Design review of a minibinder against Faecalibaculum rubredoxin

A loop proline, directly after a cysteine, is the landmark of this site on rubredoxin from Faecalibaculum. The starting design, a helical minibinder of 93 residues, was modelled across that loop and an acidic stretch leading into a target helix. All structures here were predicted, and the binding outcomes were computed from them rather than measured.

Target sequence: MNNNLGPKYQCTICPYIYDPEKGDPAQNIPAGTPFADLPEDWRCPMCKHPKSDFVAIEEVIDNDSPEDKETMEALDMGIALTKKDVYVCDVCGWEYDPELGLPEAGIAPGTAFEDLPEDFVCPLCGAPKSAFSPKQMDTAADGQAVTNA

Starting binder sequence: SSFMKIYLLKELYRLRRKFRKLKKPPSEKEAEEIYNVMMRAKDYLYKRFPSPSSRPMMYIRLFKENPYMILGDPDILVNMLKEMFRFVRNILQ

At the start, binder M58, Y59, L62 and I76 surrounded the proline, target P15. Binder helices 1 and 5 set arginines against target D62, D64 and D68, and hydrophobic side chains against target T71, M72 and L75. Each mutant was built on the running best, and all substitutions refer to the binder.

1. The model suggested that R17K+D75E+V78A left affinity about where it was. In helix 1, K17 gave up the arginine's salt bridge to target D64. In helix 5, E75 still paired with target K8 and still lay near the like charge of target D19, while position 78 made no lasting contact in either form. The pose shifted, opposing effects may have cancelled, and the starting design remained the running best.

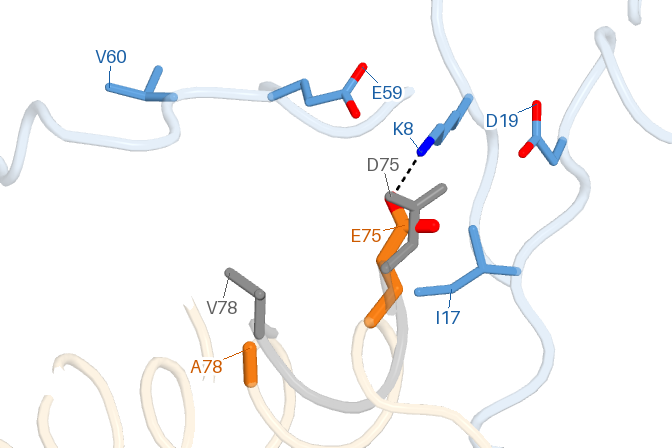
D75E and V78A with target K8, I17, D19, E59 and V60, showing old side chains in gray, new ones in orange and target residues in blue. The close-ups each come from a single predicted structure, whose polar contacts are dashed; the text goes by what most predictions agree on, which may be fewer bonds.

2. S2A was expected to leave binding essentially as it was. Neither serine nor alanine engaged the target from the beginning of helix 1, which fits a neutral result despite a change in pose. It was not carried forward.

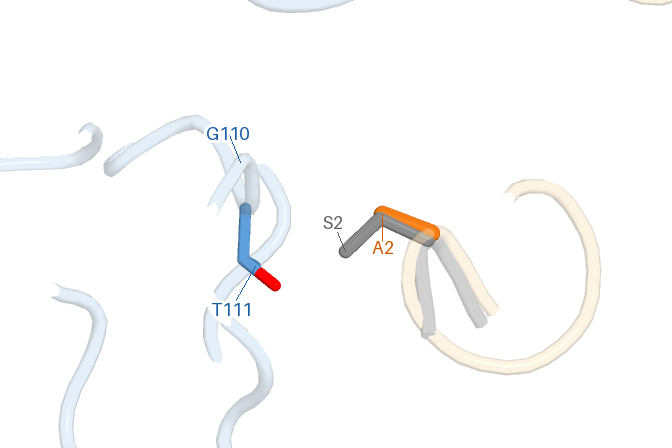
S2A with target G110 and T111, the old binder superimposed on the new pose.

3. For the binder carrying N79S, predicted association was on par with the running best. Serine in helix 5 preserved the hydrogen bond to target Q10 but no longer rested against target I17, suggesting that a smaller polar group was enough here. Asparagine was retained.

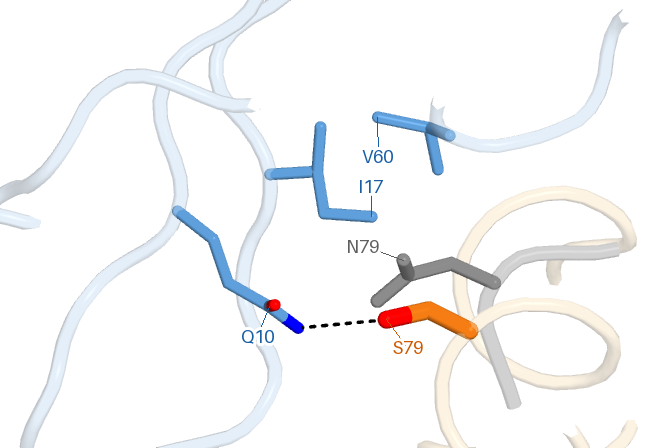
N79S with target Q10, I17 and V60.

4. Under M58F, modelled binding was worse. The helix 3 methionine had lain against target C14 and P15, whereas the mutant could not be placed reliably. A rigid ring may fit this loop less well than a flexible chain, and methionine stayed.

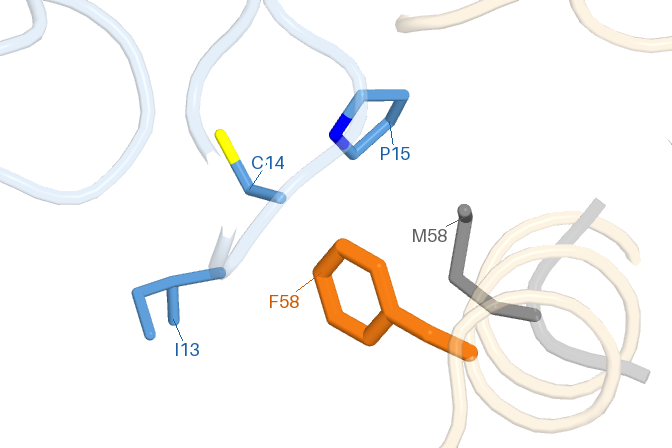
M58F with target I13, C14 and P15.

5. The R17Q variant was a keeper, predicted to bind better. The salt bridge to target D64 disappeared, and glutamine formed no stable contact in its place. As the pose moved, binder K10 reached target I79 and binder R55 lost its hydrogen bond to the backbone of target C14. These contacts do not clearly explain the gain, since the first mutant lost the same bridge without benefit. R17Q became the running best.

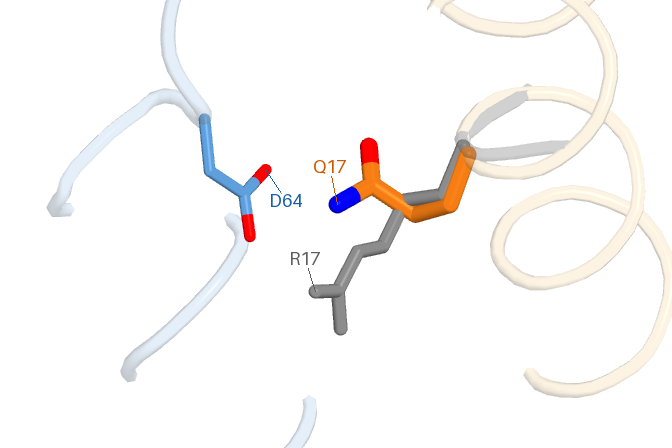
R17Q with target D64, the old binder superimposed on the new pose.

6. The model suggested that R55L left affinity roughly unchanged. The helix 3 arginine had hydrogen-bonded to the backbone of target C11 and T12, while leucine only grazed target I13. Binder M58 and L62 left target P15, but helix 3 gained packing on target I13 and C14, which may have compensated. The substitution was not kept.

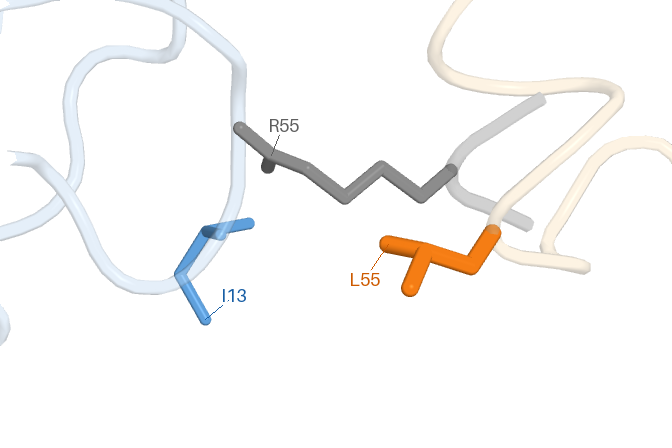
R55L with target I13, the old binder superimposed on the new pose.

7. M58W+F85K+R89N was expected to weaken binding greatly. Previously, M58 had met target C14 and P15, F85 had covered target D68, T71 and M72, and R89 had formed a salt bridge with target D68. The mutant had no dependable pose and was discarded. Crowding at the loop, lost aromatic packing and a lost charge pair are all plausible causes, but they cannot be separated.

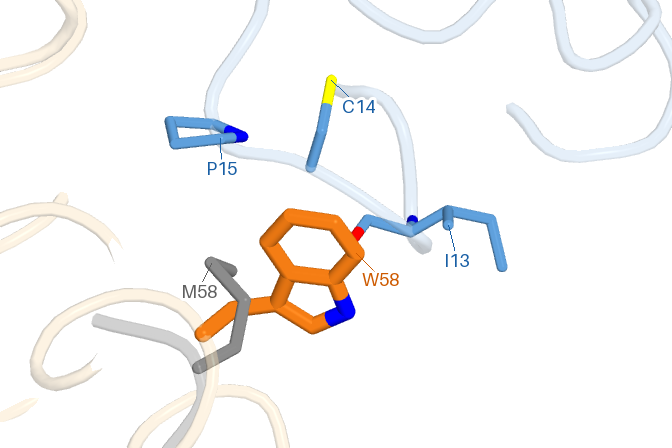
M58W with target I13, C14 and P15, the mutant superimposed on the earlier pose.

8. For the binder carrying R16K+M69R+F85W, computed association was disfavored relative to the running best. The salt bridge from position 16 moved from target D68 to D64, R69 stayed against target M46, and W85 covered the same residues as phenylalanine. Although new salt bridges appeared elsewhere, binder K10 lost its packing on target M72 and I79. No single substitution can be blamed, and none was kept.

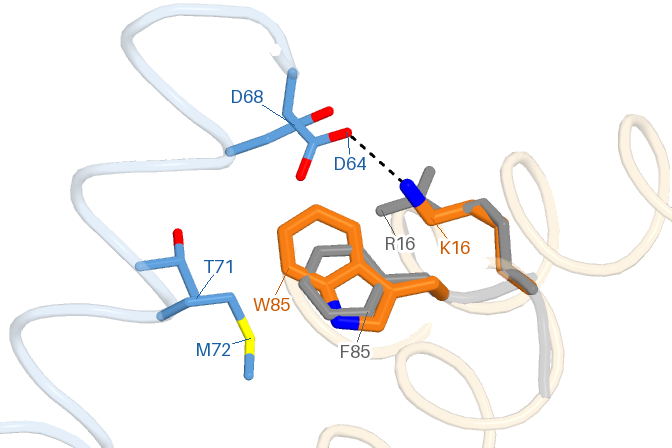
F85W and R16K with target D64, D68, T71 and M72, the old binder superimposed on the new pose.

9. Under I70R, predicted binding was worse. The helix 4 isoleucine had touched target P15, but arginine found no regular partner, and binder M58 and L62 also slid off the proline. A charged group probably suits this nonpolar surface poorly, and isoleucine was retained.

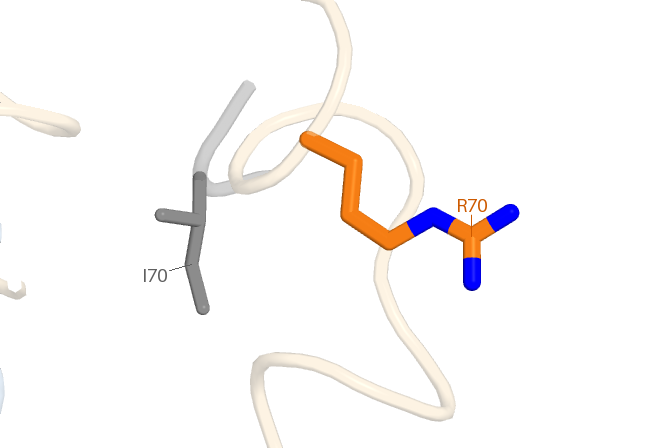
I70R, the old binder superimposed on the new pose, with no target residue near enough to draw.

10. The N79I variant was dropped, as it was predicted to bind far worse. Asparagine had hydrogen-bonded to target Q10 and leaned on target I17, and the mutant gave no trustworthy pose. Since serine was tolerated, the likely problem was the loss of a polar group, the addition of branched bulk, or both.

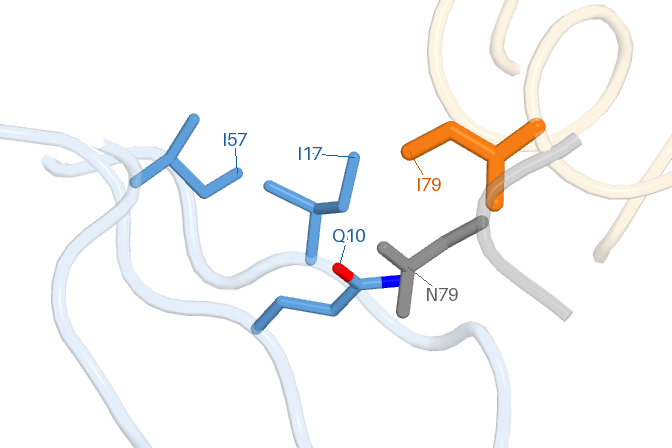
N79I with target Q10, I17 and I57.

11. The model suggested that E83K left affinity higher than before. The helix 5 glutamate had hydrogen-bonded to target Q10, which lysine merely brushed. In the shifted pose, binder Q17 hydrogen-bonded to target D64, binder Y59 met target C14, and binder M58 moved from target C14 and P15 to I13. The charge reversal may suit this acidic target, although no direct salt bridge accounted for the gain. The running best now carried R17Q+E83K.

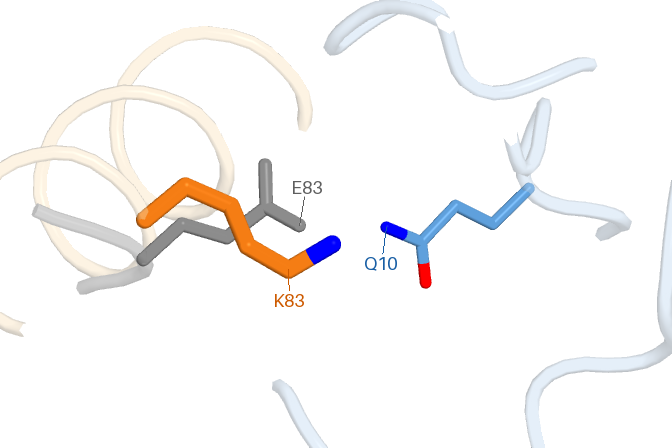
E83K with target Q10.

12. Y7Q+L8A+K82H was expected to improve binding. Positions 7 and 8 in helix 1 had no persistent target contact before or after. In helix 5, K82 had only skimmed target V60 and D68, whereas H82 hydrogen-bonded to the backbone of target T139 and packed against target T139 and A140. The new pose also paired binder K10 with target D76 and brought binder F49 onto target Y87 and P134. Histidine's share of the gain was not isolated, and all three substitutions entered the running best.

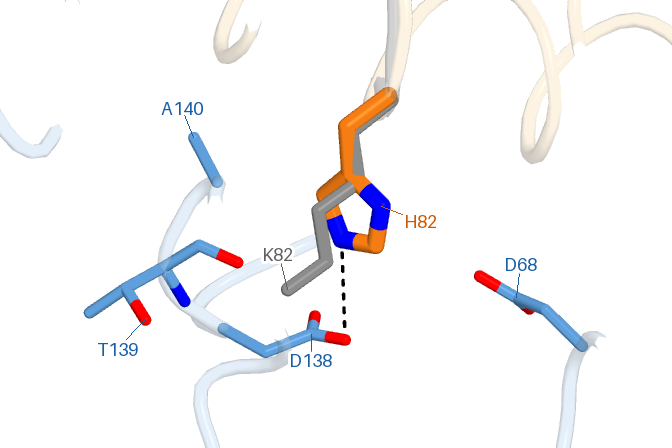
K82H with target D68, D138, T139 and A140, the old binder superimposed on the new pose.

13. For the binder carrying P56A, modelled association was less favorable than for the running best. The helix 3 proline had made only glancing contact with target S133, and alanine held none. Binder F49 came away from target Y87 and P134, and the backbone of binder R55 lost its hydrogen bond to target S133. Proline, which was retained, may shape the backbone that positions these neighbors.

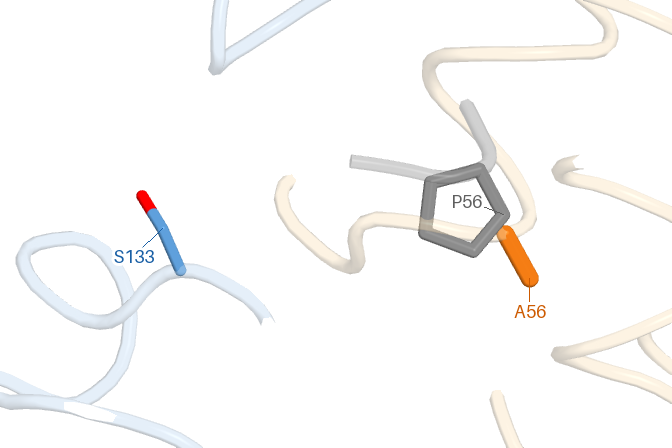
P56A with target S133.

14. Under Y13L, computed binding was worse. Leucine in helix 1 kept the packing on target D68 and M72 and added target T71, but could not replace tyrosine's hydrogen bond to target D64. Binder R16 and Q17 lost their bonds to that aspartate too, suggesting that tyrosine supported a polar network. The mutant was set aside.

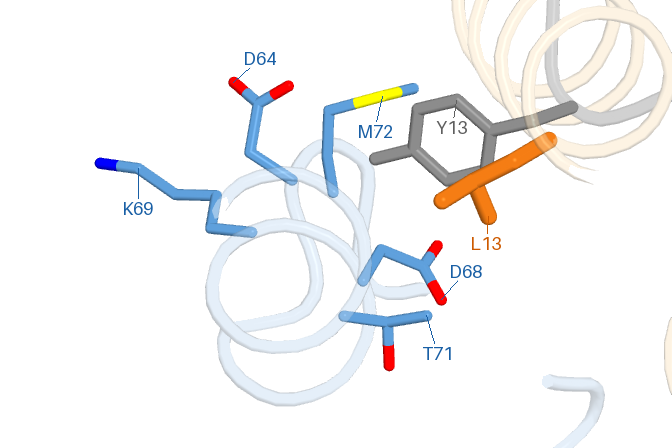
Y13L with target D64, D68, K69, T71 and M72.

15. The D75Y variant was one to drop, with far worse predicted binding. Aspartate had formed a salt bridge with target K8, despite the nearby target D19, and the mutant could not be positioned with confidence. Glutamate had preserved that bridge in the first mutant, so lost charge or added aromatic bulk may explain the result.

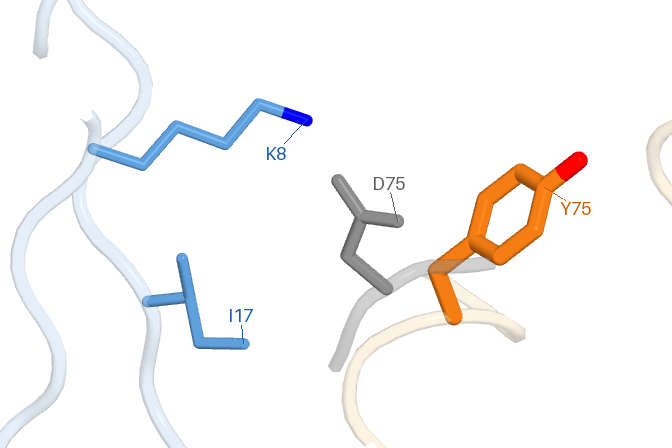
D75Y with target K8 and I17, the mutant superimposed on the earlier pose.

16. The model suggested that R20S+R48I+V78L lowered affinity. R20 in helix 1 had hydrogen-bonded to the backbone of target D62 and lain against target D64, while serine met target N63 instead. I48 in helix 2 lost faint contacts with target Y87 and F113, and L78 traded a light touch on target A140 for one on N63. Binder Y13 and R16 also lost their bonds to target D64. Disruption around the acidic loop is a plausible cause, though no substitution was tested alone. The running best stood.

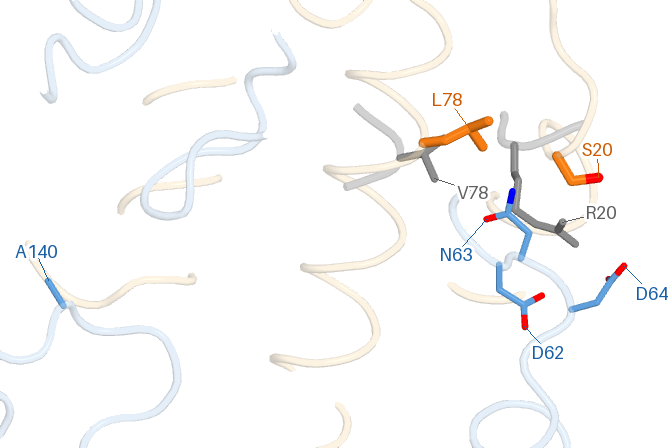
R20S and V78L with target D62, N63, D64 and A140.

17. M69K was expected to weaken binding. The helix 4 methionine had nestled against target Y16, P45 and M46, whereas lysine scarcely reached the latter two, and contacts with target D64 and Y87 were lost as the pose moved. This patch probably prefers an uncharged side chain, consistent with the earlier mutant containing M69R. Methionine stayed.

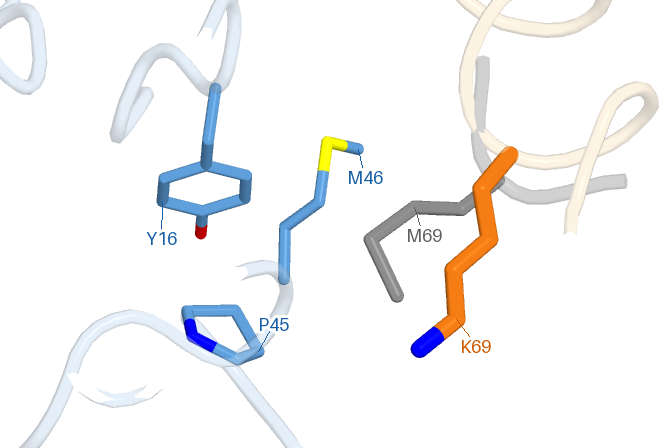
M69K with target Y16, P45 and M46.

The best design overall was mutant 12, carrying Y7Q+L8A+R17Q+K82H+E83K. It had a confidently modelled interface and was predicted to bind far better than the start.

Final binder sequence: SSFMKIQALKELYRLRQKFRKLKKPPSEKEAEEIYNVMMRAKDYLYKRFPSPSSRPMMYIRLFKENPYMILGDPDILVNMLHKMFRFVRNILQ

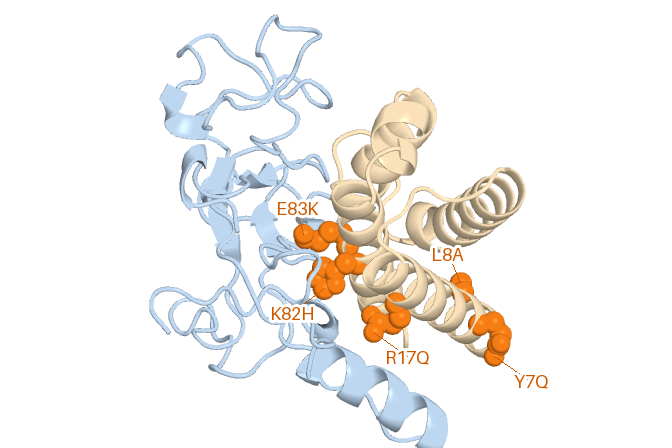
The final complex, with the target in pale blue, the binder in pale orange and side chains that differ from the start as orange spheres.

The predictions favor a binder that covers target I13 to I17 and M46 with largely nonpolar side chains, here binder M58, Y59, L62, M69, I70 and I76. Against target D62, D64 and D68, they favor hydrogen-bond donors and positive charges, supplied by binder Y13, R16, R20 and R86, with glutamine preferred to arginine at position 17. Binder F85 lay along the target helix, while binder F49 and H82 reached the target's C-terminal stretch. The predictions also favor an acid at binder position 75 facing target K8, a small polar residue at 79, lysine over glutamate at 83, and proline at 56. On the binder, they disfavor aromatic bulk at 58 or 75, positive charge at 69 or 70, isoleucine at 79 and leucine at 13.